Student: What surface does this nanobody cover on its target, Bardet-Biedl syndrome 4 protein?

The target sequence is: LAWCIYYSWFLSFQVSSSPAATEPTKPRPKKAPELPLLERKNWLIYLLYVRRDYEECKAVIKEQLQESQGLCEYAVYVQALIFRLEGKIQESLELFQTCSILNPRSADNLKQVARSLFLLGKHKAAIEVYNEAAKLDEKDWEIS

The starting nanobody is: EVQLVESGGGLVQAGGSLRLSCVASGIDIRYNALAWYRQPPGNERDWVATIIASLPNYADSVKGRFTVSRDNAKNTLYLQMNSLEPEDTATYYCWDTRYDIWGQGTLVTVSS

Predicted starting complex, target first:
């Protein structure tokens, strides 16, 4: 039968974690947001989140996503945390999966995916994703 | 080789609808973050929508009127545009965030 979407995502993440792929074309005028724009409000989002000012945090997240064209990983990450606090576990899972596509080298994003899967009762899938996160943490330890 | 090819542009009356397509080759769209941008004549390229996994995001100017989607079997990204306005006139591009690859663009003209 059809595979769950999270397994399809998992295979995509495996490919994304490969060493740098060769791009076949030269970049020409950059159209995507530059890195400082992607991170401009991360400090404010962090501050509001730790202060538990969740409604203001969501408002700033919305502004940052508008300004970063939906590509600010940290804004997506914190929104996923807030959804989980609100009991919206499926919505949270989808956002952590988005984070893993935006930043495939983050073991923390995978751990958050696995926790969301566990909370949804998908324990076998959660264990598989935790194991993948552990592989990324081992890469960070290694002298390479 | 990685390519993105847009199609579906054309002339349409205000209030009308169009659906744009972006066919990808050399990549699997299931494993990539994809976006639509548009460049109005004589202006900067503006973001329209992004889809990553099942998460779409839209520019405020198109929210509620435009819908981004994809067909994984056809390796194709779509942009459904409804309630078109003359200010939607632009060349529309699809873009892959990981490879930083753009299509050639498809022109949409919305007349009064």
């Amino acid at each position: 039968l059809a595979w769950c979407i999270y397994y399809s995502w998992f295979l995509s993440f495996q490919v994304s974690s490969s060493p740098a792929a060769t791009e076949p074309t030269k970049p020409r005028p950059k159209k995507a947001p530059e890195l400082p724009l992607l991170e401009r409000k991360n400090w404010l989002i962090y501050l509001l989140y730790v202060r538990r000012d969740y409604e203001e945090c969501k408002a700033v997240i919305k502004e940052q996503l508008q300004e970063s064209q939906g590509l600010c990983e940290y804004a997506v990450y914190v929104q996923a945390l807030i959804f989980r606090l609100e009991g919206k576990i499926q919505e949270s899972l989808e956002l952590f999966q988005t984070c893993s596509i935006l930043n495939p080298r983050s073991a923390d994003n995978l751990k958050q995916v696995a926790r969301s899967l566990f909370l949804l009762g998908k324990h076998k899938a959660a264990i598989e994703v935790y194991n993948e996160a552990a592989k990324l943490d081992e890469k960070d330890w290694e002298i390479s | 080789e990685v390519q993105l090819v847009e199609s579906g542009g054309g002339l349409v009356q205000a209030g009308g609808s169009l659906r744009l397509s972006c066919v990808a080759s050399g990549i699997d769209i299931r494993y990539n973050a994809l976006a639509w941008y548009r460049q109005p004549p004589g202006n900067e390229r503006d973001w329209v929508a992004t889809i990553i996994a099942s998460l779409p995001n839209y520019a405020d100017s198109v929210k509620g009127r435009f819908t981004v989607s994809r067909d994984n079997a056809k390796n194709t990204l779509y942009l459904q545009m409804n309630s078109l306005e003359p200010e939607d006139t632009a060349t529309y591009y699809c873009w892959d965030t990981r490879y930083d690859i753009w299509g050639q663009g498809t022109l949409v003209t919305v007349s009064s």

Tutor: It covers a helical patch including the target's E94, L95, T98 and L102, and a loop carrying Q69, G70 and L71. Numbering is sequential along each chain, not an antibody scheme. All structures and outcomes here come from computer prediction, with no experimental confirmation.

Student: The first trial changes Y to N at position 31, I to Y at position 52 and Y to R at position 58. The binder's Y31 has no stable partner, I52 rests on the target's T98 and L102, and Y58 grazes its Q66. What happens?

Tutor: The predicted effect is strongly negative, and no reliable binding pose emerges. Tyrosine may crowd position 52, but no mutation is isolated.

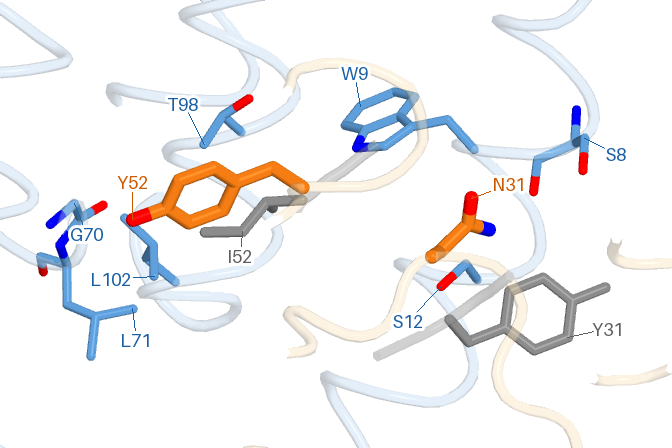
Binder positions 31 and 52 change to N and Y near the target's W9, T98 and L102, with old side chains gray, new ones orange and target residues blue. Each close-up shows one of several predicted models, with close polar atoms joined by dashes; the discussion ignores those that don't recur across predictions.

Student: Back on the starting baseline, what about T to Y at position 50? This CDR2 threonine hydrogen-bonds to the target's Q69 backbone.

Tutor: It is predicted to be very harmful. The binder cannot be placed confidently, probably because the ring is too large to sit against that loop.

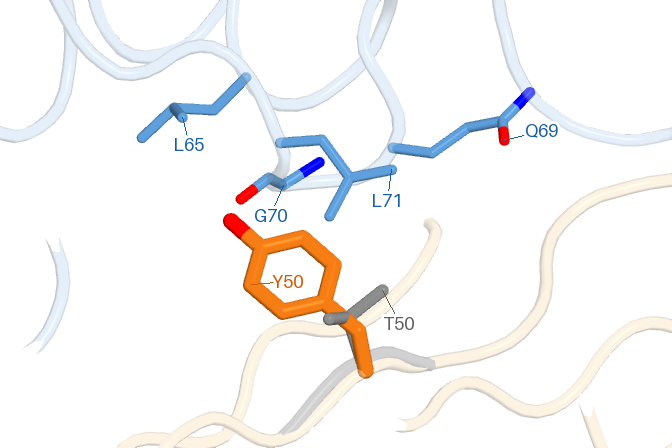
T to Y at binder position 50, beside the target's Q69, G70 and L71.

Student: And S to A at position 54, where CDR2 hydrogen-bonds to the target's E94?

Tutor: That is predicted to be harmless, leaving the baseline unchanged. Alanine only brushes E94, so the hydrogen bond seems dispensable.

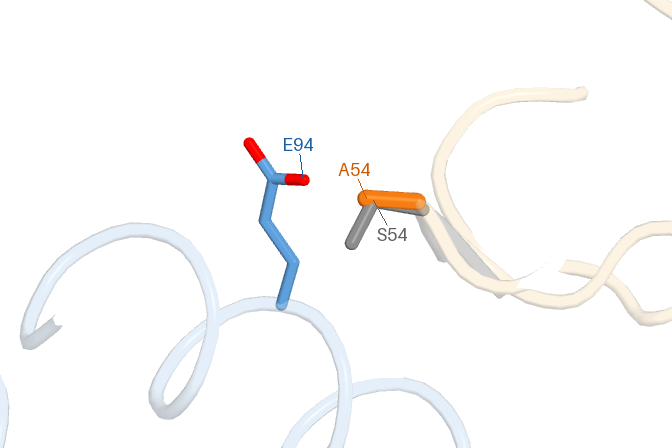
S to A at binder position 54, beside the target's E94.

Student: What about S to G at position 54, that same partner of the target's E94?

Tutor: Here the predicted effect is sharply negative, with no trustworthy pose. Since alanine is tolerated, glycine perhaps makes the loop too flexible.

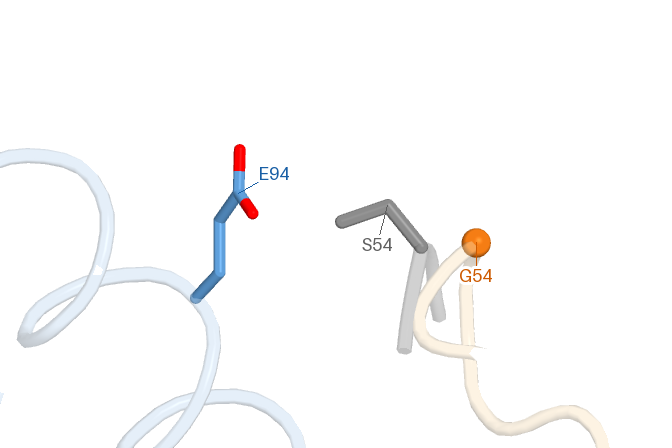
S to G at binder position 54, beside the target's E94.

Student: Next come N to S at position 32, in CDR1, and I to V at position 52. The asparagine grazes the target's I101, and the isoleucine meets its T98 and L102.

Tutor: The pair is predicted to be very helpful and becomes the baseline. The binder shifts: S32 still grazes I101, V52 adds I101 to its partners, and Y31 and A53 reach the target's W9 and T98 respectively. Smaller side chains may allow closer seating, though neither earns the credit alone.

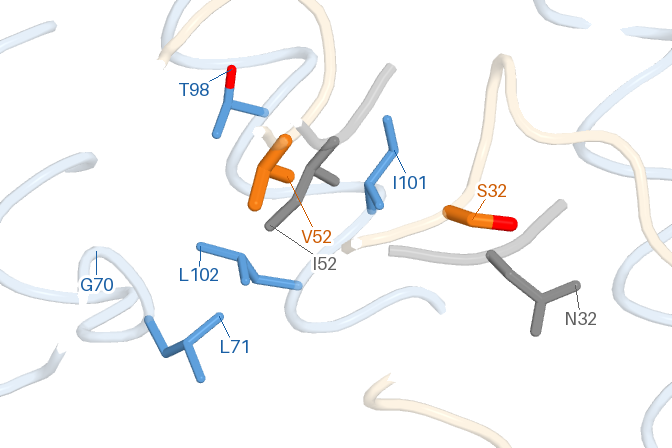
Binder positions 32 and 52 change to S and V near the target's T98, I101 and L102.

Student: What about A to G at position 53, now resting on the target's T98?

Tutor: The predicted effect is positive, so this is carried forward. Glycine just skims the target's T98 and I101, while the binder's D100 gains a salt bridge to the target's R28. Losing the methyl may let CDR2 settle against the helix.

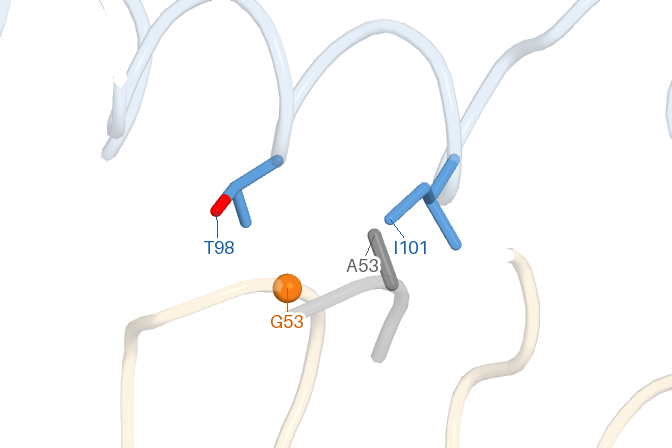
A to G at binder position 53, near the target's T98 and I101.

Student: In CDR3, take R to Q at position 98 and D to N at position 100. The arginine has no lasting contact, and the aspartate holds that bridge.

Tutor: The predicted effect is neutral, so the baseline stands. In a shifted pose, the binder's Q98 hydrogen-bonds to the target's I101 backbone and N100 has no steady partner. Either the changes offset each other or neither matters much.

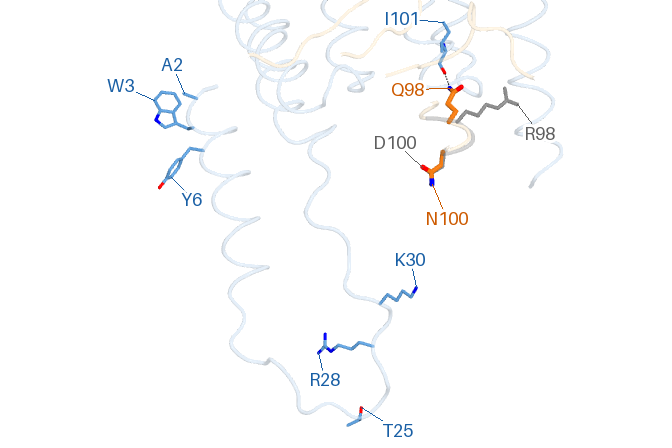
Binder positions 98 and 100 change to Q and N near the target's R28 and I101.

Student: How about N to H at position 57, where CDR2 lies against the target's G70?

Tutor: It is predicted to be harmful. Histidine still meets G70, but the binder moves, losing V52's backbone hydrogen bond to the target's T98 and L55's contact with its V76. The larger ring may displace CDR2.

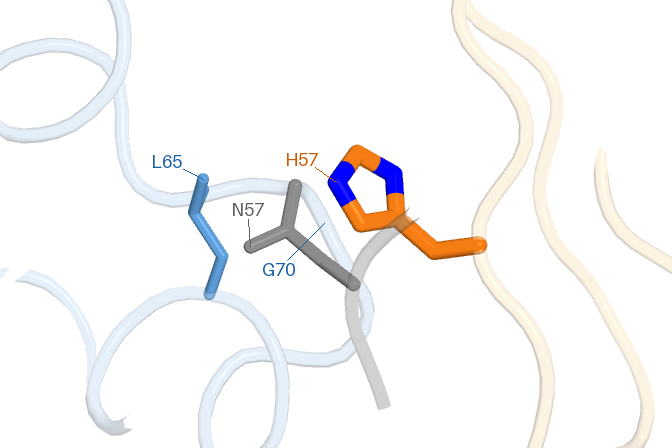
N to H at binder position 57, near the target's L65 and G70.

Student: Consider L to Q at position 55 with T to I at position 97. The leucine nestles against the target's V76, L95 and T98, and the threonine against its L71.

Tutor: Together their predicted effect is negative. The binder's Q55 loses V76, I97 keeps L71, and R98 reaches the target's F13 as the pose shifts and the salt bridge breaks. A polar amide may suit that greasy patch poorly, though either mutation could be responsible.

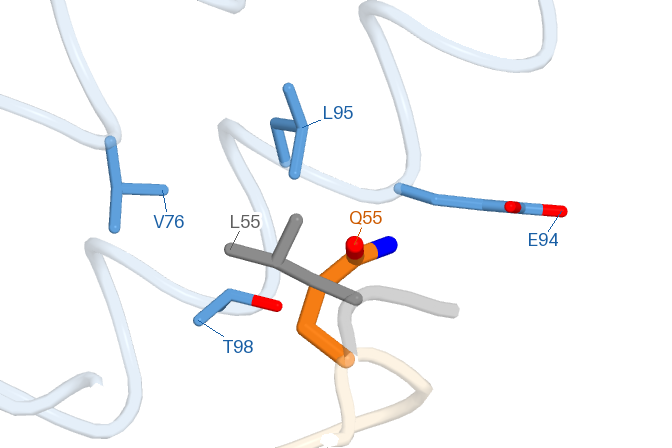
L to Q at binder position 55, near the target's V76, L95 and T98.

Student: And Y to N at position 99, a CDR3 residue without a steady partner?

Tutor: It is predicted to be harmless and is not kept. Asparagine finds no partner either. The pose shifts and the salt bridge disappears, suggesting that it contributes little.

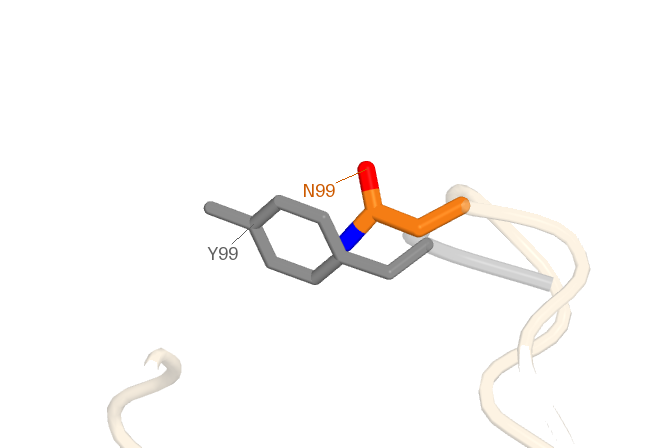
Y to N at binder position 99, with no target residue close enough to draw.

Student: What about S to H at position 32 with L to V at position 55? The serine skims the target's I101, and the leucine touches its V76, L95 and T98.

Tutor: This pair is predicted to be harmful. The binder's H32 still skims I101, but V55 retains only L95. As the pose moves, binder Y37 gains packing with the target's Q69, while contacts with its R28 and P29 vanish. Valine may be too short, although histidine could contribute.

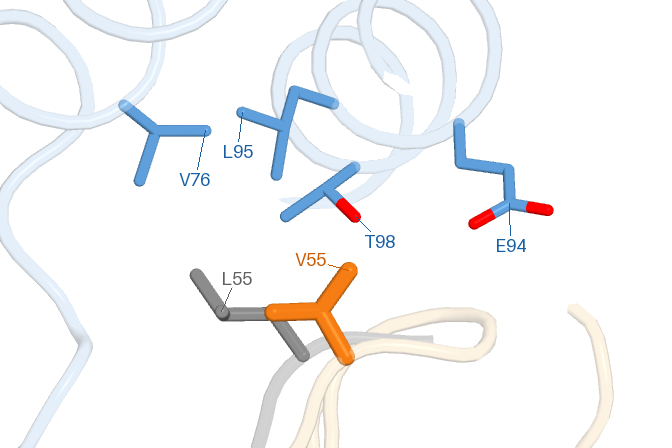
L to V at binder position 55, near the target's V76, L95 and T98.

Student: What does D to N at position 100 do alone, given the aspartate's bridge to the target's R28?

Tutor: Its predicted effect is neutral, and the baseline stays. Asparagine brushes the target's V15, and the repositioned binder gains packing with Q69 but leaves P29. The charge pair looks optional.

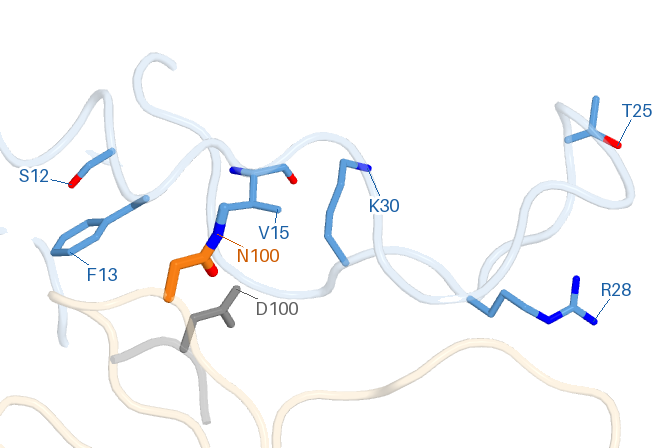
D to N at binder position 100, near the target's V15 and R28.

Student: Now take Y to V at position 31 and L to F at position 55. The tyrosine grazes the target's I101, and the leucine fills its V76, L95 and T98 patch.

Tutor: They are predicted to be harmless but are not adopted. In a shifted pose, the binder's V31 rests on I101, and F55 keeps leucine's partners while adding the target's L65. Binder D60 meets the target's Q66 as Y58 loses its backbone hydrogen bond there. The patch apparently accommodates a larger hydrophobic group.

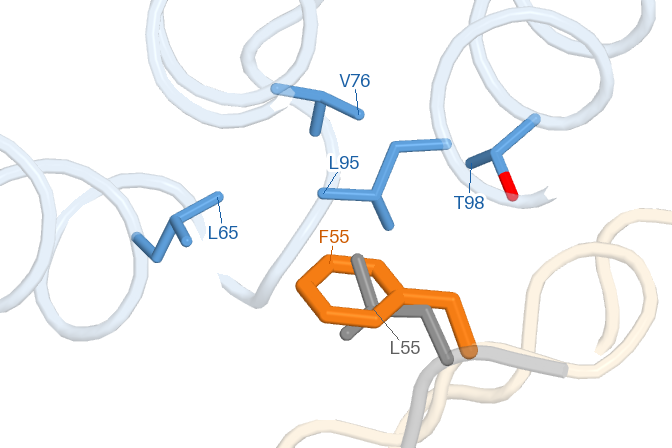
L to F at binder position 55, among the target's L65, V76, L95 and T98.

Student: What about P to I at position 56, T to A at position 97 and D to N at position 100? The proline has no stable contact, the threonine meets the target's L71, and the aspartate pairs with its R28.

Tutor: The predicted effect is positive, making this the baseline. The binder's I56 and N100 lack steady partners, and A97 only grazes L71. The pose moves off the target's P29, while framework residues Y37, W47 and D60 gain contacts with its Q69 and Q66. Since N100 alone is neutral, the benefit may involve position 56 or 97, perhaps through loop shape.

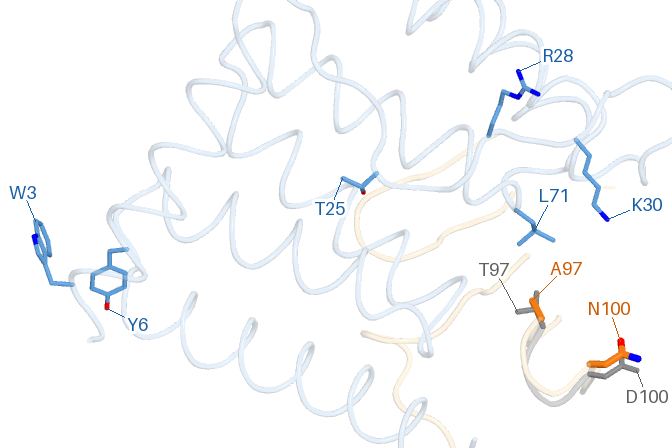
Binder positions 97 and 100 change to A and N near the target's L71 and R28.

Student: And S to A at position 54 with N to T at position 57? They lie against the target's E94 and G70 respectively.

Tutor: The predicted effect is neutral, so neither is kept. Both contacts persist and threonine adds the target's L65, while binder D60 loses its backbone hydrogen bond to Q66. Compact, uncharged replacements seem acceptable.

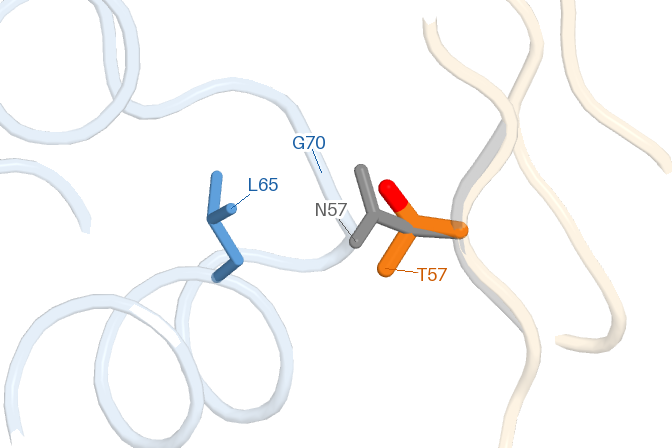
N to T at binder position 57, near the target's L65 and G70.

Student: What about N to D at position 57, again facing the target's G70?

Tutor: That is predicted to be severely harmful, leaving no dependable pose. The two side chains are similar in size, so burying a negative charge is the likely problem.

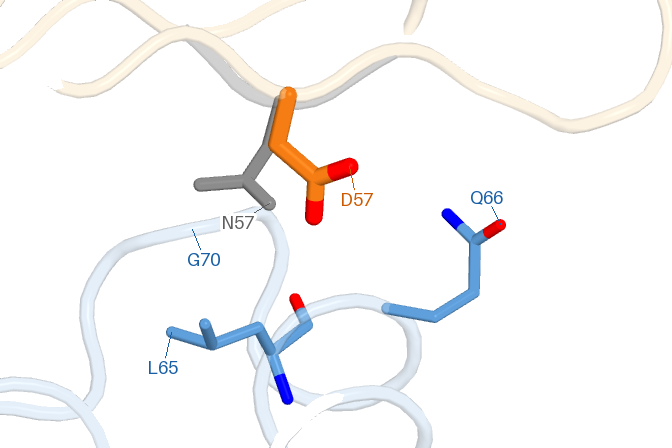
N to D at binder position 57, near the target's L65, Q66 and G70.

Student: And V to A at position 52? Valine touches the target's T98, I101 and L102, with a backbone hydrogen bond to T98.

Tutor: It is predicted to be harmless, and the baseline holds. The pose shifts, but alanine keeps the hydrogen bond and the L102 contact, which may suffice.

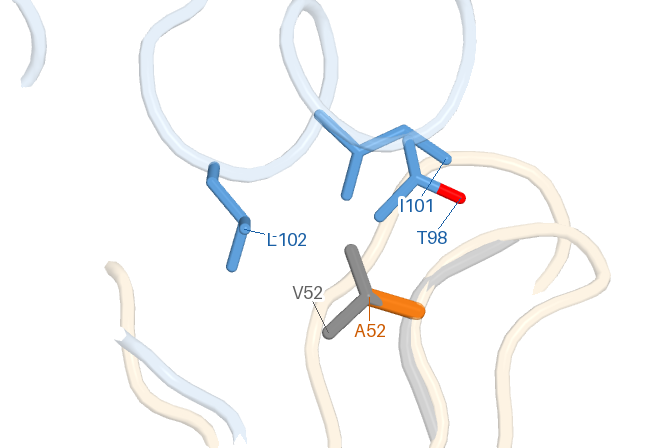
V to A at binder position 52, near the target's T98, I101 and L102.

Student: Consider G to I at position 53, S to G at position 54 and L to D at position 55. Glycine skims the target's T98 and I101, serine meets E94, and leucine touches V76, L95 and T98.

Tutor: The predicted effect is strongly negative. The binder shifts, with I53 meeting the target's Q97 and I101, G54 grazing E94, D55 losing V76, and V52 losing L102. Added bulk, flexibility and charge in a greasy patch could each contribute.

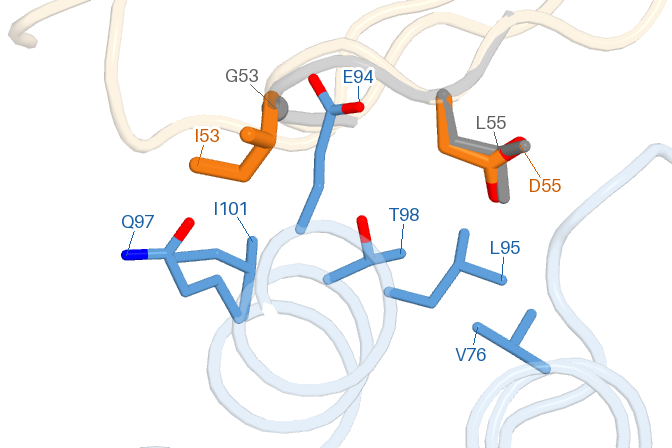
Binder positions 53 and 55 change to I and D near the target's V76, L95, Q97 and I101.

Student: Which design comes out best?

Tutor: The baseline carrying S32, V52, G53, I56, A97 and N100, which has a confident modelled interface and is predicted to be far better than the start.

Its sequence is: EVQLVESGGGLVQAGGSLRLSCVASGIDIRYSALAWYRQPPGNERDWVATIVGSLINYADSVKGRFTVSRDNAKNTLYLQMNSLEPEDTATYYCWDARYNIWGQGTLVTVSS

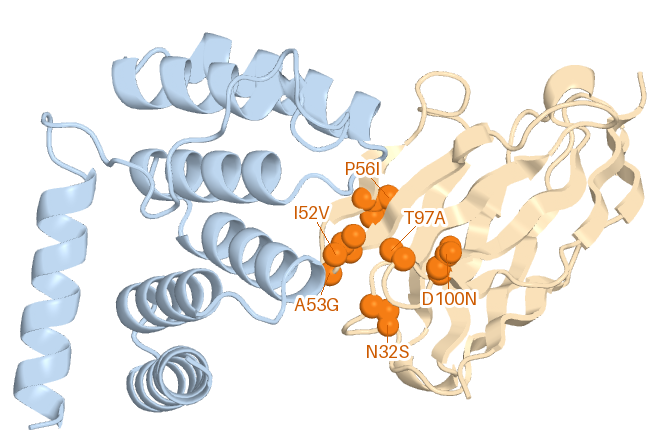
The final complex, with the target pale blue, the binder pale orange and side chains differing from the start as orange spheres.

Student: So what does this target want from a binder?

Tutor: The predictions favor a compact CDR2 against the target's T98, I101 and L102: valine or alanine at binder position 52, glycine at 53, and serine or alanine at 54. Leucine or phenylalanine at 55 suits the target's V76 and L95. Its Q66 to L71 stretch is held by the binder's Y37, W47, T50, Y58, D60 and W95, with a small neutral residue at 57.

They disfavor tyrosine at binder position 50, glycine at 54, and histidine or aspartate at 57. Tyrosine at 52 and short or polar residues at 55 also look risky, though they appear only in combinations. The salt bridge to the target's R28 seems unnecessary.